Editing a minibinder against deoxyribose-phosphate aldolase

A phenylalanine on a helix of the target offered an aromatic surface at the centre of a site edged with charged side chains. The target was deoxyribose-phosphate aldolase from an uncultured Oscillibacter species, and the binder was a 71-residue helical protein. All structures and binding effects described here were computed, and none were measured.

Target sequence: MGKYEIITQEDFTPQEIAAFIDHSLLFAYTTPQEIVAFCDDIKRYGFRVGCVNSVHTELAVRELKGYDVTVATTIGYPWGTVPYELKAKEAVYAMEKGARAIDFVISVGHAVGGDWDYLRREMAAMVKVTHERDVPVKAILETCYLSDEQKVRACRAAQEEGVDFVKTSTGFGSGWCNVHDVKLMKETVGTQTAVKASGKITDYRTAVELIHAGATRLGTRAGVEVLRSTPGFSE

Starting binder: PLSRAEKEEMAVQIRILLLRAKRAAREGDDEGFRAAVAALRALIERFRSSGSSLSSRFSADDLDEIRRALE

The predicted pose of the binder on its target:
């Protein structure tokens, strides 16, 4: 317990907050032109991670070529209602197109139904295809549909199977990240697994509260808004 | 040995300390600069002693900035 220090720094600058942000554009109706503009914002504001759906991975990688930016790709997104064998194939496709981080949605229905053996098999399959390519993998739990006991069980399964991050939310469910969930998840996983908070992170104060709760990555569509609300921001 | 998660956490902290060292240098804050560089050295040493390469988490440009900050 307590072997892994929570980040407690205060008074982050815009550049420092940007280091925590996985800037994202994940709407079902996102056009290729919007992906290009999104990539331009990544370059302009100094985000280190851009997160897109698998259909846009190749374009994002091409647009960010030559920049120190990781393209992350969401898998089985947003509902997690895809067999894990197909999630694994989608992840392999994304990595072959240049994704260097993978965020998959768990089978939320199996978690709600308490089928932890299924979830472990899913997590193992995703870890296998990502880790053999030296790519970190995050499991999106969709905490808004889970009891605290189910959040704990999912986090333990993820850690035992070697998932690198547990991530709160898709942003498309009935709820989004909060301090309670981040604290609970971080307390559960300790030092060997990290926490990503996601969904409705739109300002500096919320970002800092989530970092102080134990998140080391923040997934947000509103990364520019977070920067603009950060003390010391200028265009 | 450090996990991938621990390496990710350390990489974020290294980036923050590098930014703080650069800002302290620009502003003539000698004490802030020394503190940031000392903390940066400690994290980089711990990262390397885990058997991990900084190049797995940092670009060539980042590695150059780290090297310059430690000079």
């Amino acid at each position: 317990m307590g072997k892994y220090e929570i980040i407690t720094q205060e008074d982050f600058t815009p550049q420092e907050i940007a280091a925590f942000i996985d800037h994202s554009l994940l709407f079902a109706y996102t056009t290729p032109q919007e992906i290009v503009a999104f990539c331009d914002d990544i370059k302009r504001y100094g985000f280190r991670v851009g997160c897109v759906n698998s259909v846009h991975t190749e374009l994002a990688v091409r647009e960010l070529k030559g920049y120190d930016v990781t393209v992350a790709t969401t898998i089985g997104y947003p509902w997690g209602t895809v067999p894990y064998e197909l999630k694994a194939k989608e992840a392999v496709y994304a990595m072959e197109k240049g994704a260097r981080a993978i965020d998959f949605v768990i089978s939320v229905g199996h978690a709600v139904g308490g089928d932890w053996d299924y979830l472990r098999r899913e997590m193992a399959a995703m870890v296998k295809v990502t880790h053999e390519r030296d790519v970190p993998v995050k499991a999106i739990l969709e905490t808004c549909y889970l009891s605290d006991e189910q959040k704990v069980r999912a986090c333990r399964a993820a850690q035992e199977e070697g998932v690198d991050f547990v991530k709160t939310s898709t942003g498309f469910g009935s709820g989004w990240c909060n301090v309670h969930d981040v604290k609970l998840m971080k307390e559960t996983v300790g030092t060997q697994t990290a926490v990503k908070a996601s969904g409705k992170i739109t300002d500096y104060r919320t970002a800092v509260e989530l970092i102080h709760a134990g998140a080391t990555r923040l997934g947000t569509r509103a990364g520019v808004e977070v920067l603009r609300s950060t003390p010391g921001f200028s265009e | 040995p450090l996990s991938r998660a621990e390496k990710e956490e350390m990489a974020v902290q290294i980036r923050i300390l590098l930014l703080r060292a650069k800002r302290a240098a620009r502003e003539g804050d000698d004490e802030g600069f020394r503190a940031a560089v000392a903390a940066l050295r400690a994290l980089i040493e711990r990262f390397r002693s885990s058997g991990s390469s900084l190049s797995s988490r940092f670009s060539a440009d980042d590695l150059d900035e780290i090297r310059r900050a430690l000079e």

The binder's first helix lay across the site, with Val12 and Ile16 against that phenylalanine, the target's Phe20. Each mutant was compared with the parent sequence, meaning the best design up to that point.

Q13F improved the modelled interface. The binder's Gln13, on the first helix, had made no lasting contact, whereas phenylalanine packed against the target's Lys3, Ile6, Ile7 and Phe20. The ring probably helped by covering nonpolar surface that suited a polar amide poorly. The binder's Arg4 also gained a salt bridge to the target's Asp164. This mutant became the parent sequence.

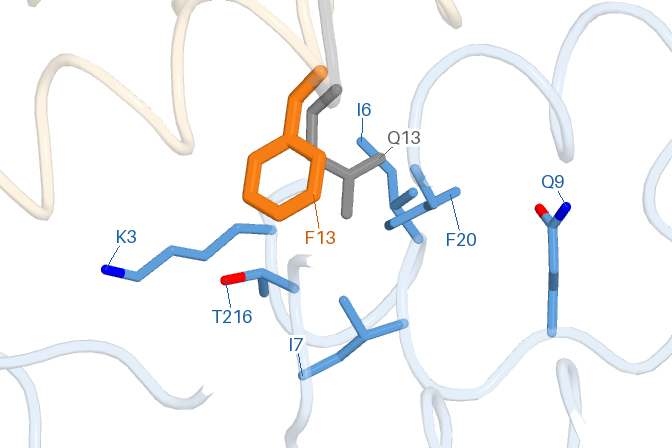
Q13F beside the target's Lys3, Ile6, Ile7 and Phe20, with the old side chain in gray, the new one in orange and target residues in blue. These views use one predicted model apiece and draw its polar contacts as dashes; the text counts only contacts that most of the models share.

With S3I, the design was far less likely to bind, by the model. The binder's Ser3, in the loop before the first helix, had hydrogen-bonded to the backbone of the target's Gln192. The mutant could not be placed reliably on the target, perhaps because isoleucine has no hydroxyl to make that bond.

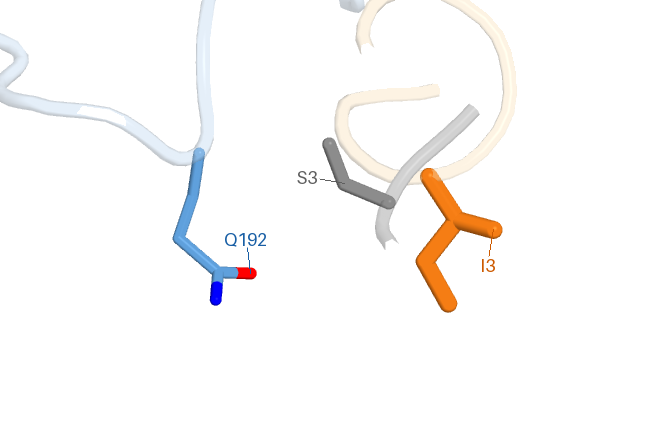
S3I laid onto the parent's pose, near the target's Gln192.

I16K made the modelled interface deteriorate sharply. The binder's Ile16 had rested against the target's Ile6, Glu16 and Phe20, and with lysine no dependable binding arrangement emerged. Despite the nearby glutamate, burying a charge in this largely nonpolar patch was probably too costly.

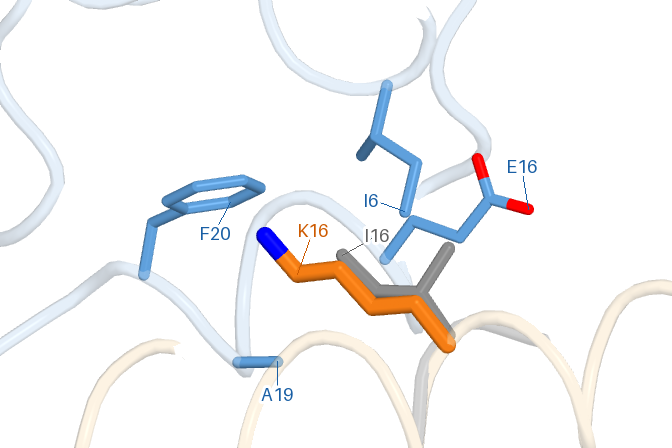
I16K laid onto the parent's pose, among the target's Ile6, Glu16, Ala19 and Phe20.

The mutant A5S/E6D was much less likely to bind, by the model, and its position on the target was uncertain. Early in the first helix, the binder's Ala5 had touched the target's Asp164 and Thr193, while Glu6 had touched Thr191 and Gln192. Serine and aspartate both favor helices less than the residues they replaced, but neither edit could be blamed individually.

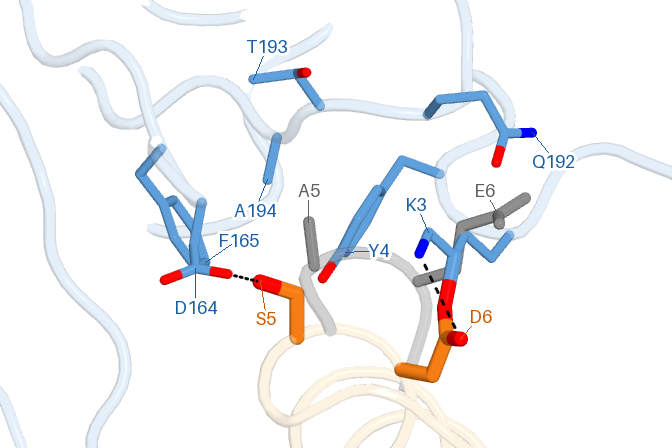
A5S/E6D near the target's Asp164, Gln192 and Thr193.

For E6D/R23K, the modelled interface deteriorated severely, leaving no trustworthy complex. Both edits preserved charge, and the binder's Arg23 had only grazed the target's Thr13. Since this mutant and the previous one shared E6D, suspicion fell on the shorter aspartate, which might not reach the target's Thr191 and Gln192. That edit was not tested alone.

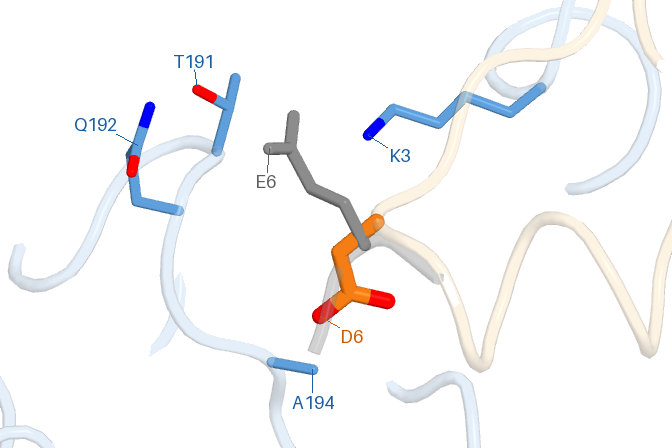
E6D laid onto the parent's pose, near the target's Thr191 and Gln192.

V12M/R20S left the design far less likely to bind, by the model. On the first helix, the binder's Val12 had fitted against the target's Ala19 and Phe20, and Arg20 had formed a salt bridge with Glu16 and a hydrogen bond with Gln9. The mutant's placement was too doubtful to interpret. Methionine may have crowded the valine's space, or serine may have left the target's glutamate short of a partner.

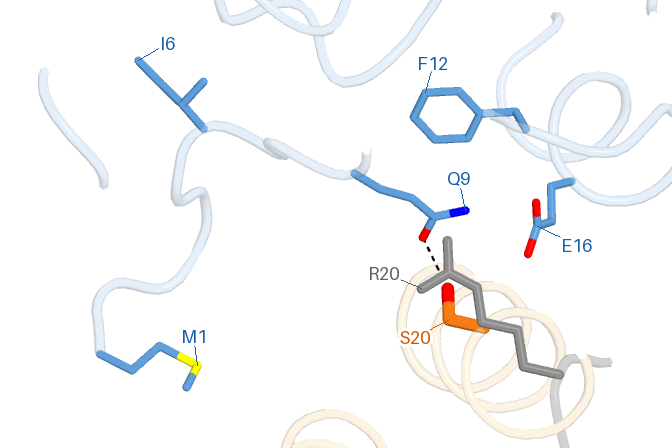
R20S near the target's Gln9 and Glu16.

F13N/R20T brought a large deterioration in the modelled interface, with no convincing docked structure. The binder gave up both the ring that covered the target's Ile7 and Phe20 and the positive charge that paired with Glu16. Small polar side chains could plausibly do neither job, though the two losses could not be separated.

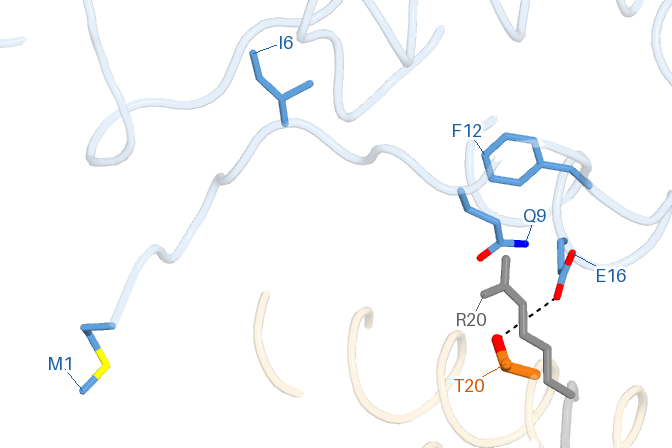
R20T near the target's Gln9 and Glu16.

With R4L/F58R, the modelled interface deteriorated. At binder position 4, early in the first helix, leucine still touched the target's His131 and Pro136 but lost arginine's salt bridges to Asp134 and Asp164. In a binder loop, Phe58 had merely brushed the target's Asp68, and its replacement put a positive charge near the target's Arg48. Lost attraction and added repulsion could both have contributed.

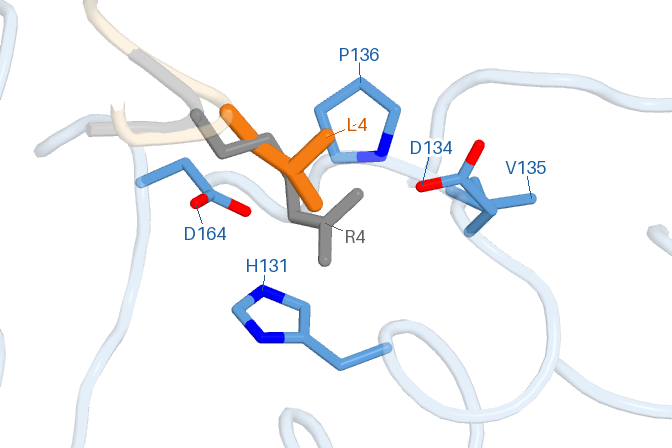
R4L near the target's His131, Asp134, Pro136 and Asp164.

S3T/A35R was more likely to bind, by the model. The binder's Thr3 kept the hydrogen bond to the backbone of the target's Gln192, which fitted the idea that a hydroxyl mattered there. On the second helix, Ala35 had made no consistent contact, but arginine reached the target's Glu10 to form a salt bridge. The binder's Glu9 also paired with the target's Lys186, while Phe13 traded the target's Lys3 and Ile6 for Tyr4 and Thr8. The new charge pairs were a plausible explanation, although neither edit was isolated. Both were carried into the parent sequence.

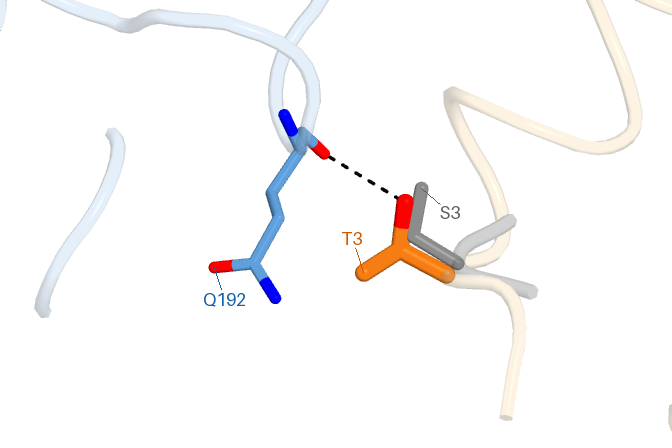
S3T beside the target's Gln192.

The modelled interface deteriorated with R4Y/E8D. The binder's Tyr4 lay against the target's Pro136, Asp164 and Phe165, without arginine's salt bridges. A turn along the helix, shortening Glu8 to aspartate kept contact with the target's Phe165 but lost Pro136. The binder's Glu6 and Glu9 also lost their pairings with the target's Lys3 and Lys186, so several charge interactions may have figured in the decline.

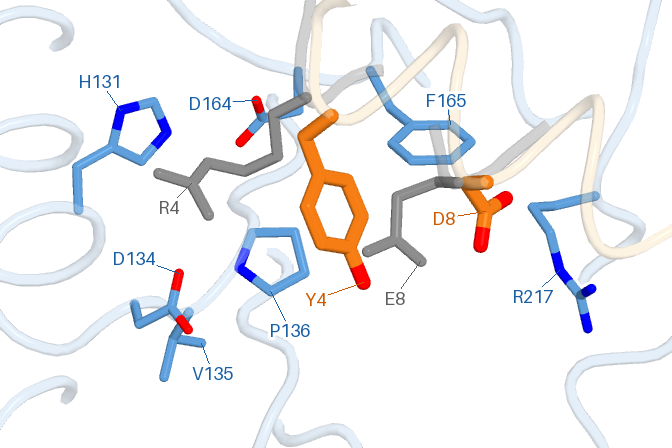
R4Y/E8D near the target's Asp134, Pro136, Asp164 and Phe165.

R4Y/I16V was less likely to bind, by the model. Here the binder's Tyr4 hydrogen-bonded to the target's Asp134, again with no salt bridges. The smaller Val16 stayed against the target's Glu16 and Phe20 but no longer reached Ile7. A new pairing between the binder's Arg15 and the target's Asp68 apparently did not compensate.

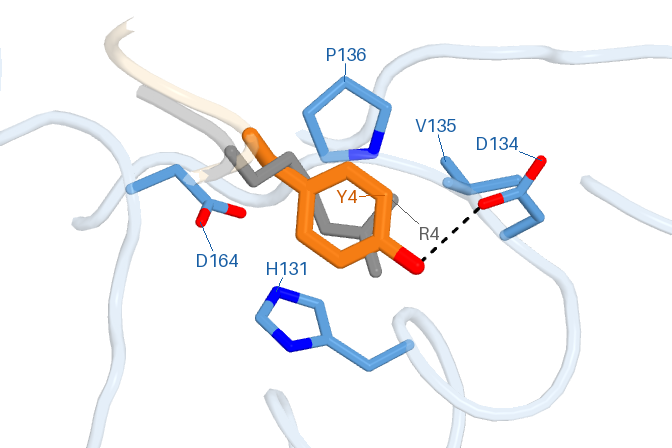
R4Y near the target's His131, Asp134 and Asp164.

I16V alone left the modelled interface essentially unchanged. This time the binder's valine touched the target's Ile7, Glu16 and Phe20, just as isoleucine had. The position seemed to accept either branched hydrophobic residue, which pointed to R4Y as the likelier liability in the previous mutant. The parent sequence kept Ile16.

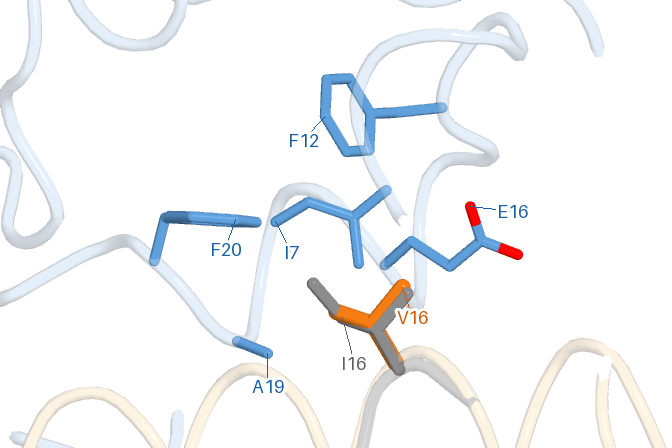
I16V among the target's Ile7, Glu16 and Phe20.

With A39L, the design was about as likely to bind as before, by the model. Leucine extended from the binder's second helix to the target's Ile6, where alanine had made no regular contact. The added contact brought no clear benefit, for reasons the structure did not reveal, and the edit was not kept.

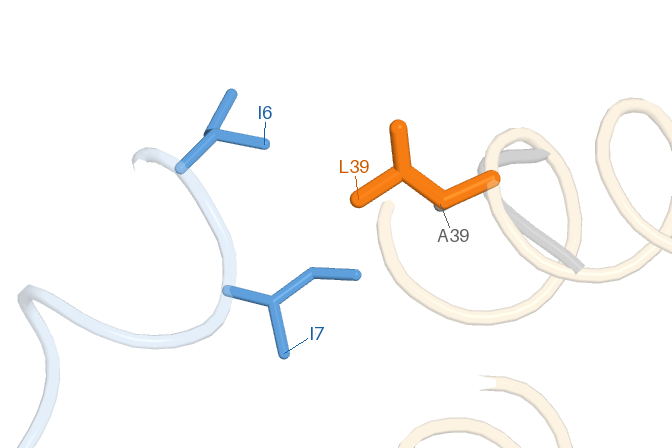
A39L beside the target's Ile6 and Ile7.

R4Y/E6Q caused the modelled interface to deteriorate. The binder's Tyr4 again exchanged salt bridges for a hydrogen bond to the target's Asp134. The binder's Gln6 hydrogen-bonded to the backbone of the target's Thr191 but lacked glutamate's salt bridge to Lys3. Each edit replaced a charge pair with a neutral interaction, so either might have been costly.

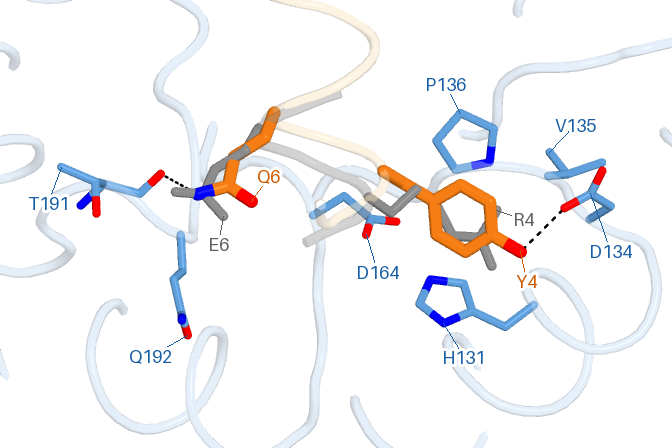
R4Y/E6Q near the target's Asp134, Asp164, Thr191 and Gln192.

R4Y by itself made the design less likely to bind, by the model. The binder's tyrosine packed against the target's His131, Asp134 and Asp164 and hydrogen-bonded to Asp134, while the binder's Glu6 lost its contacts with Lys3, Thr191 and Gln192. This edit was therefore sufficient for a decline, probably because a neutral ring could not replace a positive charge between the target's aspartates.

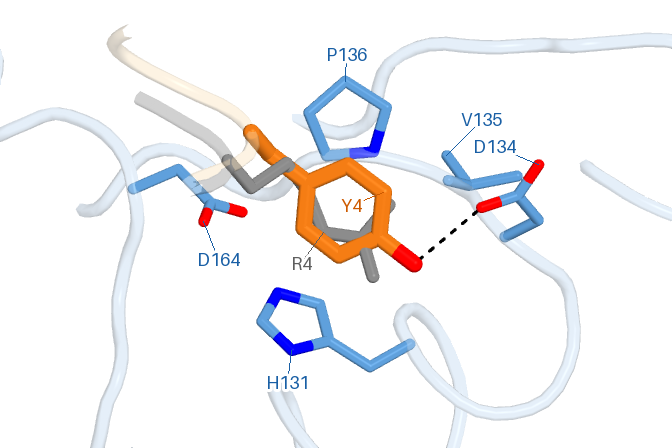
R4Y near the target's His131, Asp134, Pro136 and Asp164.

The best design carried S3T/Q13F/A35R. By the model it was far more likely to bind than the starting design, and its interface was predicted with confidence.

Final binder: PLTRAEKEEMAVFIRILLLRAKRAAREGDDEGFRRAVAALRALIERFRSSGSSLSSRFSADDLDEIRRALE

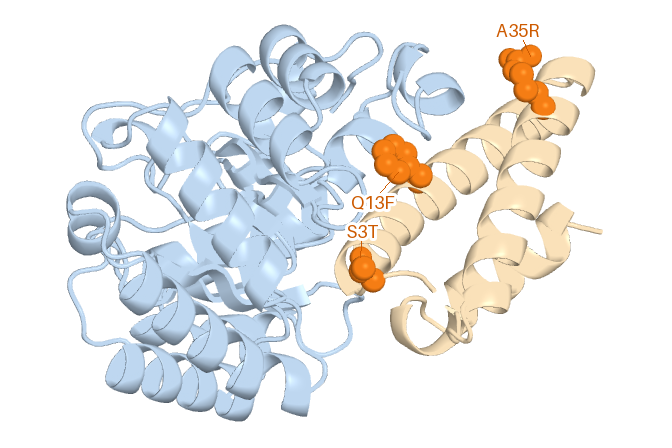
The final complex, with the target in pale blue, the binder in pale orange and the side chains that differ from the start as orange spheres.

For this target, the predictions favored a helix with a nonpolar centre and matched charges around it. At the centre, they favored phenylalanine at binder position 13 and isoleucine or valine at 16, covering the target's Ile7 and Phe20 alongside the binder's Val12. At the start of the helix, they favored threonine or serine at 3, facing the backbone of the target's Gln192, and arginine at 4, facing Asp134 and Asp164. Support was less direct for binder arginines at 20 and 35, facing the target's Glu16 and Glu10, and for glutamates at 6 and 9, facing Lys3 and Lys186, since none was edited alone.

The predictions argued against isoleucine at binder position 3, a neutral residue at 4 and lysine at 16. Combined edits also gave reason to be wary of shortening the binder's Glu6 or Arg20, or bringing more positive charge near the target's Arg48.